# Designing a nanobody against a bacterial DUF503 protein

How does a binder grip a surface where charged side chains, hydrophobic side chains and bare backbone lie side by side? Polar groups that lose their water need new partners, while nonpolar groups need a close fit. This bacterial DUF503 domain-containing protein poses that problem across a helix end, neighbouring loops and strands.

Target sequence: MIVGVQIELFLPACQNLKEKRAIVKSLIAKLRSRFNVSAAEVAYYEQWQRTVLGIAAVANEMSFLQQEMQAVVRFVENHPDAELIRVDTEYYE

Starting nanobody: QVQLVESGGALVQPGGSLRLSCAASGFSFSNANVNWYRQAPGKEREWVAAISYYRGLTTYEDSVKGRFTISRDDARNTVYLQMNSLKPEDTAVYYCAARRVVDNHGSPDDDTSAHWGQGTQVTVSS

Predicted structure:
């Protein structure tokens, strides 16, 4: 079973692309370190205040994937430098 | 119809205090991220403070930390900016902006655009 999540973020205080990329790299590294997920930026690469993170996981139980993705979304919600705009979740059985 | 209305802007002496309000209709702040911005004459609009829908987390631009406090009253559907120790450099039109957080399990077409108020003038002058 596979889950894919796209999380669209706004960076209200971000002032340039270098700062944006540092925030995005830090978020991706933290996600990979704290969860058993694959993570990458998948949209808005050249915009200072916008990004979409793609996050994926695989497991043999749907309830585990649901709990893990809830924890991932909460972790991102708790990040002070980024505001959550949209969460799009798809499950593949 | 979404409407945000800022109020509380005034002329104040340096060192003074003001509280700005941003009241919403047609839109709930309980599921929104709300930001304050300001724009001084001849300058680009700059970010001032944010309050998150998630647990009410707050962040501030460095020059206002310790002087400004953003807060939210969901029962009144209003966001506030308490401004203390005001300086001439704080003179600007202050805008609130709000963006609803969307989980697309039900609807991928939900509105995620930012909604803006018309602004309120703050002038700090001796």
């Amino acid at each position: 079973m596979i889950v894919g999540v796209q999380i669209e973020l706004f960076l209200p205080a971000c002032q340039n692309l270098k700062e944006k990329r540092a925030i995005v790299k830090s978020l991706i590294a933290k996600l990979r370190s704290r969860f058993n997920v694959s993570a990458a930026e998948v949209a808005y690469y050249e915009q200072w205040q916008r990004t979409v993170l793609g996050i994926a996981a695989v497991a043999n139980e749907m309830s585990f994937l649901q709990q893990e993705m809830q924890a991932v979304v909460r972790f991102v919600e708790n990040h002070p430098d980024a505001e959550l705009i949209r969460v799009d979740t798809e499950y593949y059985e | 119809q979404v409407q945000l209305v800022e109020s509380g802007g005034a002329l104040v002496q340096p060192g003074g205090s003001l509280r700005l309000s941003c009241a919403a209709s047609g839109f709930s702040f309980s599921n929104a991220n709300v930001n304050w911005y300001r724009q001084a004459p001849g300058k680009e609009r700059e970010w001032v403070a944010a309050i998150s829908y998630y647990r009410g987390l707050t962040t501030y631009e460095d020059s206002v930390k310790g002087r400004f406090t953003i807060s939210r009253d969901d029962a009144r559907n209003t966001v506030y900016l308490q401004m203390n120790s005001l300086k001439p450099e704080d003179t600007a039109v202050y805008y609130c902006a709000a963006r609803r957080v969307v989980d697309n399990h039900g609807s991928p077409d939900d509105d995620t655009s930012a909604h803006w108020g018309q602004g309120t003038q703050v002038t700090v002058s001796s």

All structures and outcomes here are computed predictions, untested by experiment. Numbering is sequential along each chain and follows no antibody scheme. Residues belong to the nanobody unless identified as the target's.

## T59L

What happens when leucine replaces Thr59 in CDR2?

Prediction: The modelled interface deteriorates sharply. Thr59 rests against target Pro80, whereas the leucine variant has no reliable placement. The longer side chain may not fit, and the start remains the best design so far.

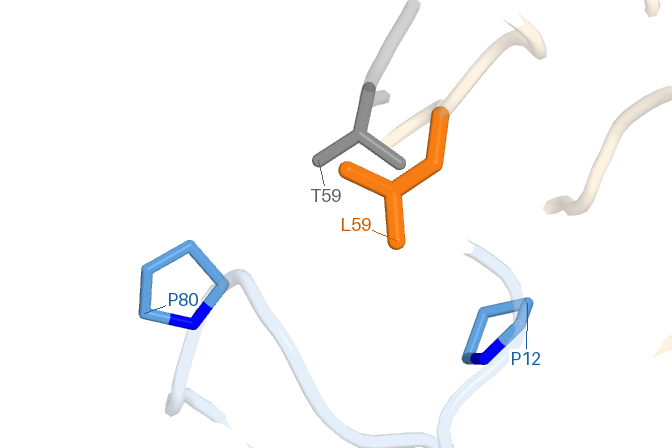
T59L near target Pro12 and Pro80, with the old side chain gray, the new one orange and target residues blue. Dashes in these pictures mark polar contacts in a single prediction; the text goes by what most predictions agree on, which may be fewer bonds.

## N35R, R55E, P108S

How does the start respond to N35R in CDR1, R55E in CDR2 and P108S in CDR3?

Prediction: Predicted binding is greatly reduced. Originally, Asn35 hydrogen-bonds to target Glu83, while Arg55 and Pro108 make little or no contact. No convincing complex emerges after the edits, so blame cannot be assigned.

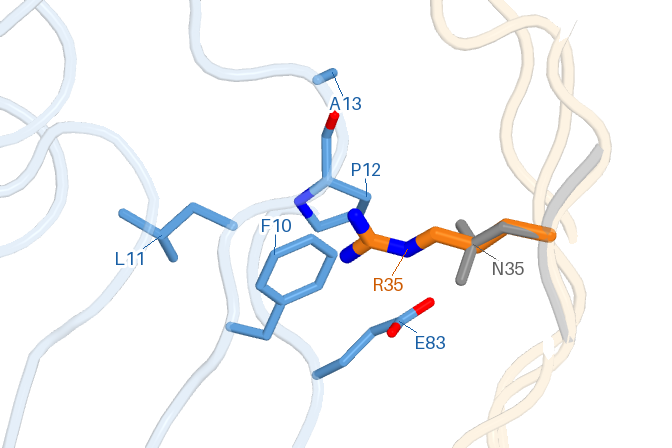
N35R, overlaid on the earlier pose, with target Phe10, Pro12 and Glu83.

## L57Y

What does tyrosine do in place of Leu57 in CDR2?

Prediction: It is expected to destabilize the complex severely. Leu57 lies against target Asn78, but with tyrosine the nanobody's position becomes uncertain, perhaps because the ring is harder to accommodate. The start is kept.

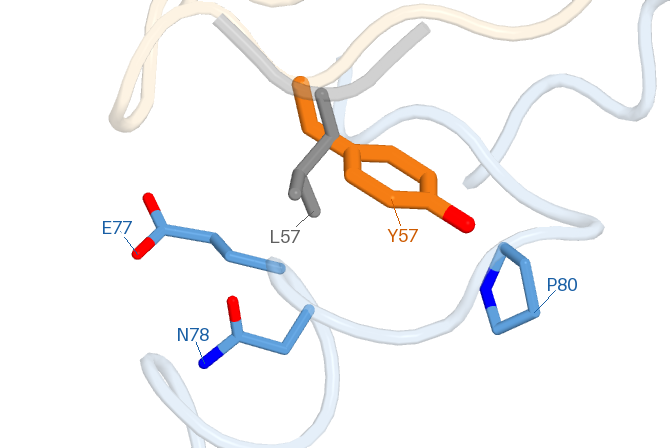
L57Y beside target Glu77, Asn78 and Pro80.

## S52K

What if Ser52 in CDR2 becomes lysine?

Prediction: The modelled interface improves greatly. Serine only grazes target Glu77, whereas lysine hydrogen-bonds to the backbone of target Glu77, His79 and Ala82. A helix end exposes carbonyl oxygens, which probably suit a long, positively charged donor.

Elsewhere, Asn104 gains a hydrogen bond to target Thr89 and the Ser107 backbone bonds to target Arg86, while Tyr53 loosens from target Glu77. S52K is carried forward in the best design so far.

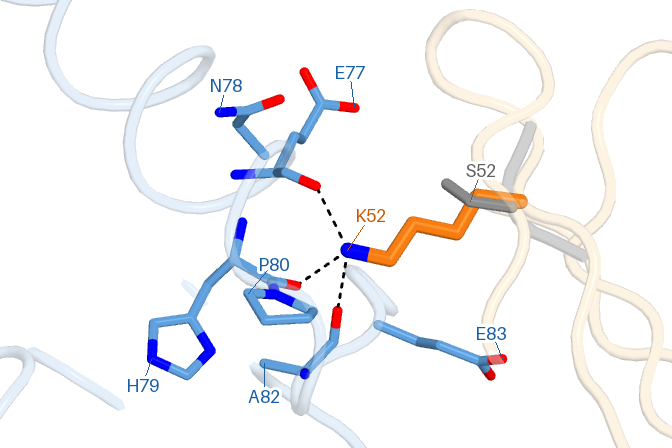
S52K with target Glu77, His79 and Ala82.

## Y53K, L57V, V101Y

With Lys52 in place, what follows from Y53K and L57V in CDR2 plus V101Y in CDR3?

Prediction: Predicted binding is reduced. Tyr101 extends valine's contact with target Leu84 along the strand to Val87, but the shorter Val57 loses target Asn78. Position 53 stays marginal. Broader contact in one place apparently fails to offset losses elsewhere.

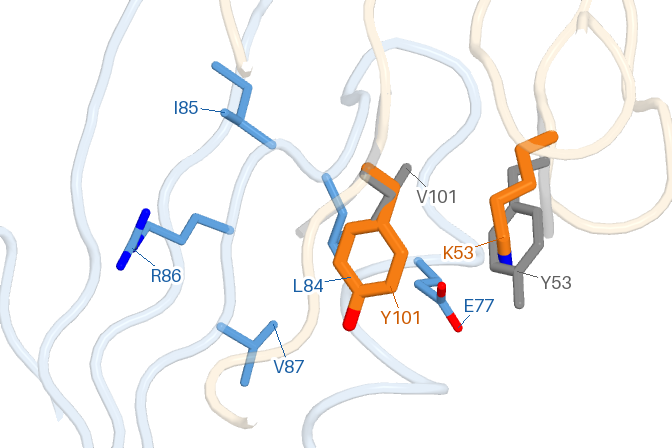
V101Y and Y53K with target Glu77 and Leu84 through Val87.

## N35R, L57Y, D103Y

How do N35R, L57Y and D103Y fare together, one in each CDR?

Prediction: The modelled interface deteriorates badly. Arg35 trades a hydrogen bond for a salt bridge with target Glu83, Tyr57 adds a hydrogen bond to target Asn78, and the formerly peripheral position 103 reaches target Glu77 and Leu84. These attractive contacts do not explain the result.

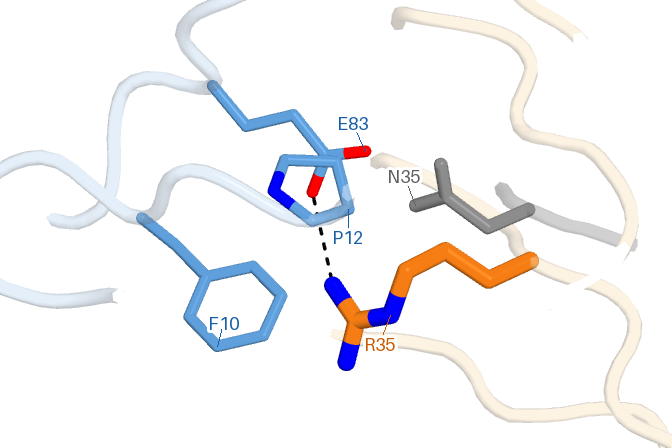
N35R among target Phe10, Pro12 and Glu83.

## Y54I, T59I, G106Y

What comes of Y54I and T59I in CDR2, combined with G106Y in CDR3?

Prediction: They are predicted to destabilize the complex strongly. Tyr54 covers target Arg74, Glu77 and Asn78, of which isoleucine keeps only Glu77. Ile59 still meets target Pro80, and Tyr106 finds no lasting partner. Reduced helix coverage may contribute, as may repulsion now that Arg55 approaches target Arg74.

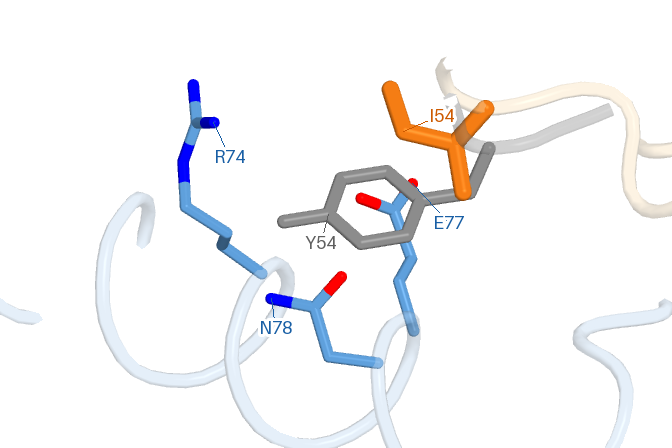
Y54I beside target Arg74, Glu77 and Asn78.

## R99N

What is the effect of exchanging Arg99 in CDR3 for asparagine?

Prediction: Predicted binding is reduced. Both side chains touch target Ile85. Asn35 and Tyr37 gain contact with target Pro12, while Tyr54 leaves target Arg74 and Asn104 leaves target Thr89. This mixed exchange offers no clear cause.

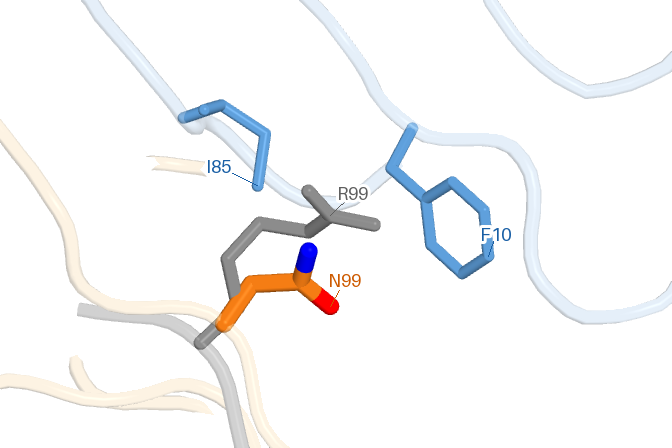
R99N with target Phe10 and Ile85.

## T59L, V102M, T112F

What if T59L in CDR2 accompanies V102M and T112F in CDR3?

Prediction: The modelled interface deteriorates drastically. Beforehand, Val102 pairs backbone to backbone with target Ile85 and Val87, and Thr112 leans on that same isoleucine. Afterwards, no dependable arrangement appears. T59L is suspect from its earlier showing, but is not isolated here.

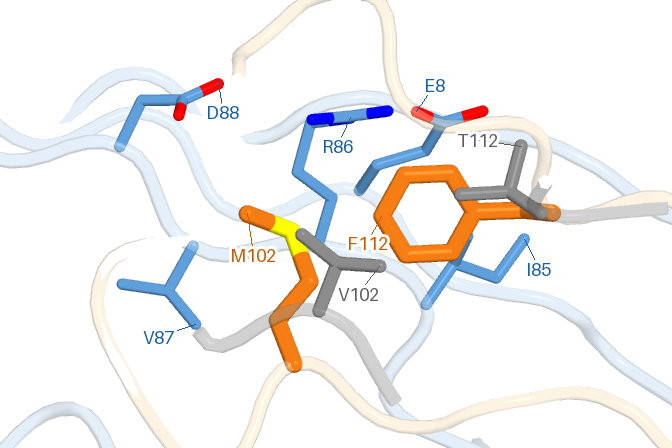
V102M and T112F, overlaid on the earlier pose, with target Glu8 and Ile85 through Asp88.

## N33Y

How does tyrosine compare with Asn33 in CDR1?

Prediction: With tyrosine, predicted binding is reduced. It retains asparagine's contact with target Glu83 and bond to the target Leu84 backbone, adding packing there and a hydrogen bond to target Glu77. Asn104 loses target Thr89, but the local contacts leave the decline unexplained.

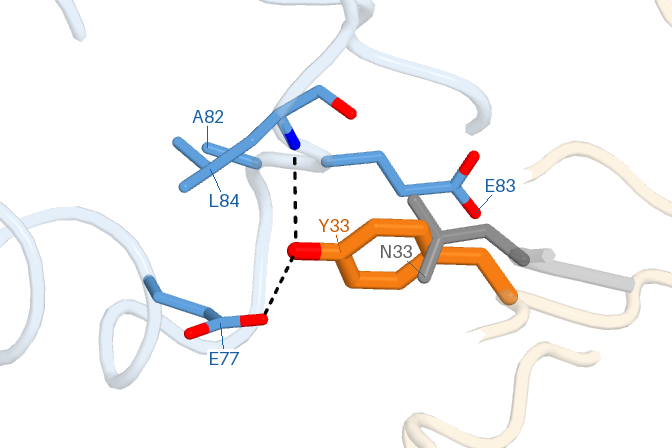
N33Y near target Glu77, Glu83 and Leu84.

## V102E

What happens when glutamate replaces Val102 in CDR3?

Prediction: The edit is expected to destabilize the complex greatly. Backbone pairing with target Ile85 and packing against target Arg86 survive, but positions 102 and 104 both lose their backbone bonds to target Val87. Valine favors extended strands, so glutamate may fray the pairing despite the opposite charge nearby.

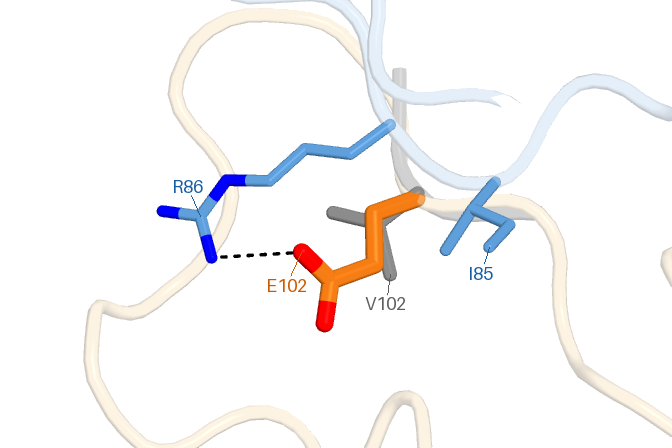
V102E alongside target Ile85 and Arg86.

## K52H

What changes with histidine instead of Lys52?

Prediction: The modelled interface deteriorates. Histidine bonds to the backbone of target Pro80 and touches target Glu83, but gives up lysine's bonds around the helix end. Like serine, it probably lacks the reach and steady positive charge this spot favors.

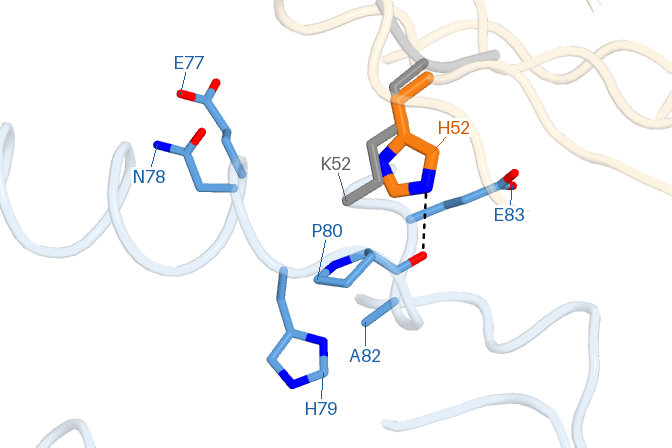
K52H with target Glu77, His79, Pro80, Ala82 and Glu83.

## N35R

What does N35R do alone in the best design so far?

Prediction: Predicted binding is sharply reduced. Where Asn35 bonds to target Glu83, arginine leaves the nanobody without a credible docking position. This edit is thus sufficient for a large penalty, possibly through crowding.

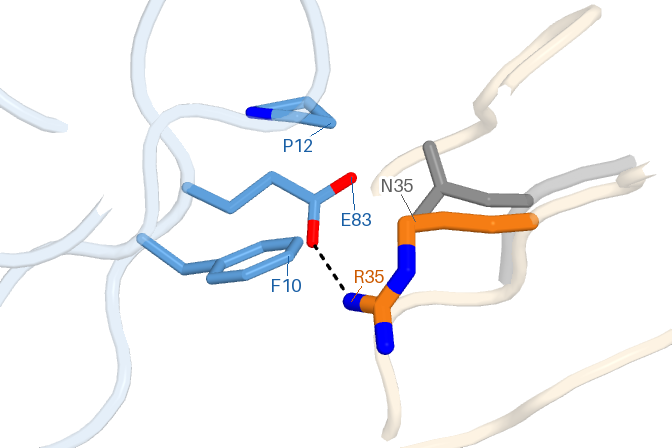
N35R near target Phe10, Pro12 and Glu83.

## R99Y, V101T, P108L

How does CDR3 respond to R99Y, V101T and P108L?

Prediction: The modelled interface deteriorates severely. Arg99 and Val101 originally cover target Ile85 and Leu84, while Pro108 skims target Arg86. The variant cannot be placed reliably, leaving the individual effects unknown.

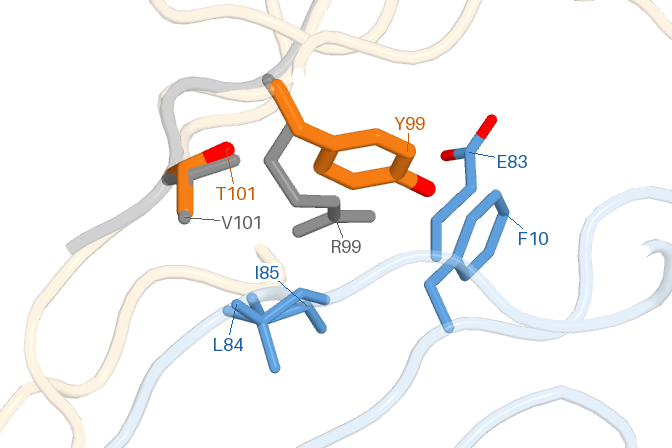
R99Y and V101T, overlaid on the earlier pose, with target Phe10, Leu84 and Ile85.

## N35K

What about lysine in place of Asn35?

Prediction: It is predicted to destabilize the complex strongly. No trustworthy bound arrangement remains. Since lysine and arginine both fare poorly, asparagine's compact fit beside target Glu83 seems to matter more than complementary charge.

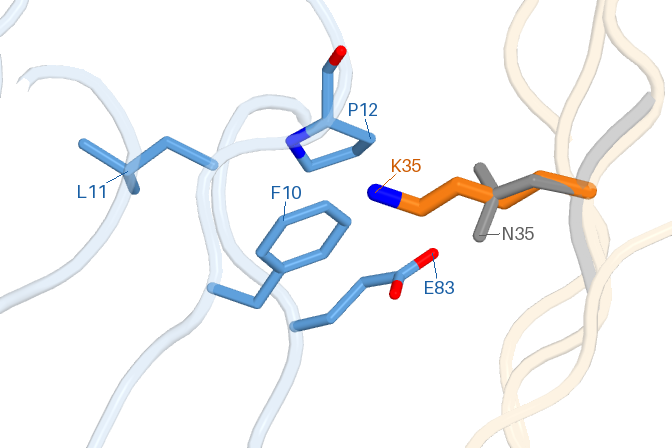
N35K, overlaid on the earlier pose, with target Phe10, Pro12 and Glu83.

## N104L

What follows when Asn104 in CDR3 becomes leucine?

Prediction: Predicted binding is reduced. A backbone bond to target Val87 and a hydrogen bond to target Thr89 give way to simple packing against that valine. A small polar residue may suit this end of the strand better. The best design so far still carries only S52K.

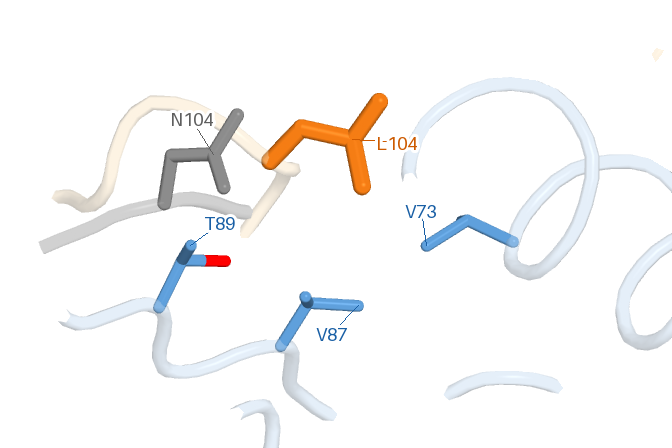
N104L near target Val73, Val87 and Thr89.

## D103L, D110E, A114L

What results from D103L, D110E and A114L, all in CDR3?

Prediction: The modelled interface improves. Leu114 reaches target Phe10, where alanine has no stable contact, while positions 103 and 110 remain peripheral. Arg99 also meets that ring, Asn35 settles against target Pro12, and framework Tyr37 bonds to that proline's backbone.

Covering this hydrophobic patch plausibly helps, although no edit can be credited alone. Tyr54 loses target Arg74, and Asn104 loses its bonds to target Val87 and Thr89, so those contacts appear dispensable here. All three edits are kept.

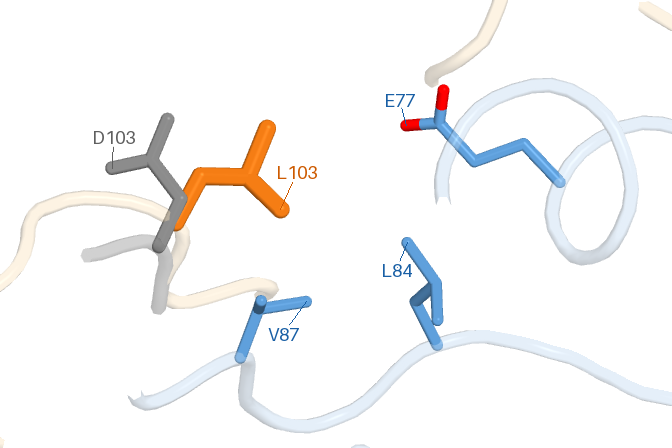
D103L with target Glu77, Leu84 and Val87.

## What this target wants from a binder

The best design overall carries S52K, D103L, D110E and A114L. Its interface is confidently modelled, and predicted binding is greatly improved over the start.

Final sequence: QVQLVESGGALVQPGGSLRLSCAASGFSFSNANVNWYRQAPGKEREWVAAIKYYRGLTTYEDSVKGRFTISRDDARNTVYLQMNSLKPEDTAVYYCAARRVVLNHGSPDEDTSLHWGQGTQVTVSS

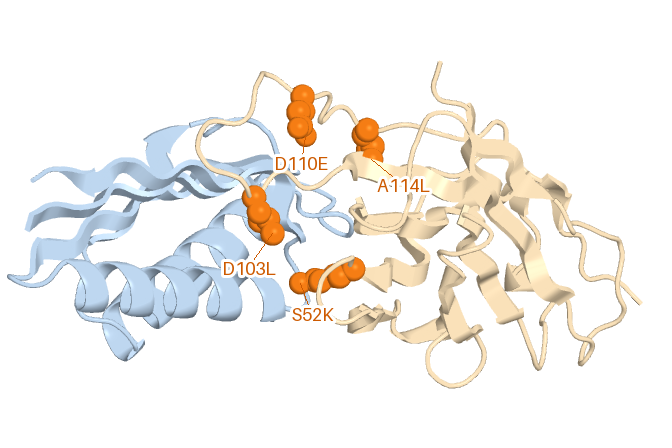
The final complex, with the target pale blue, the nanobody pale orange and side chains that differ from the start as orange spheres.

The predictions favor a binder that satisfies the target's backbone: lysine at 52 for the helix end, and valine at 102 for pairing with target Ile85 and Val87. They also favor compact asparagines at 33 and 35 beside target Glu83, with Tyr54, Leu57 and Thr59 covering the helix and following loop.

Nonpolar contact completes the modelled interface. Trp47 lies over target Pro12 and Ala13, Val101 over target Leu84, Arg99 and Thr112 over target Ile85, and Arg99 and Leu114 over target Phe10.

The predictions disfavor long cations at 35, glutamate at 102, serine or histidine at 52, tyrosine at 33 or 57, leucine at 59 or 104, and asparagine at 99. Larger side chains can add contacts while predicted binding falls, so each edit must be judged across the whole interface.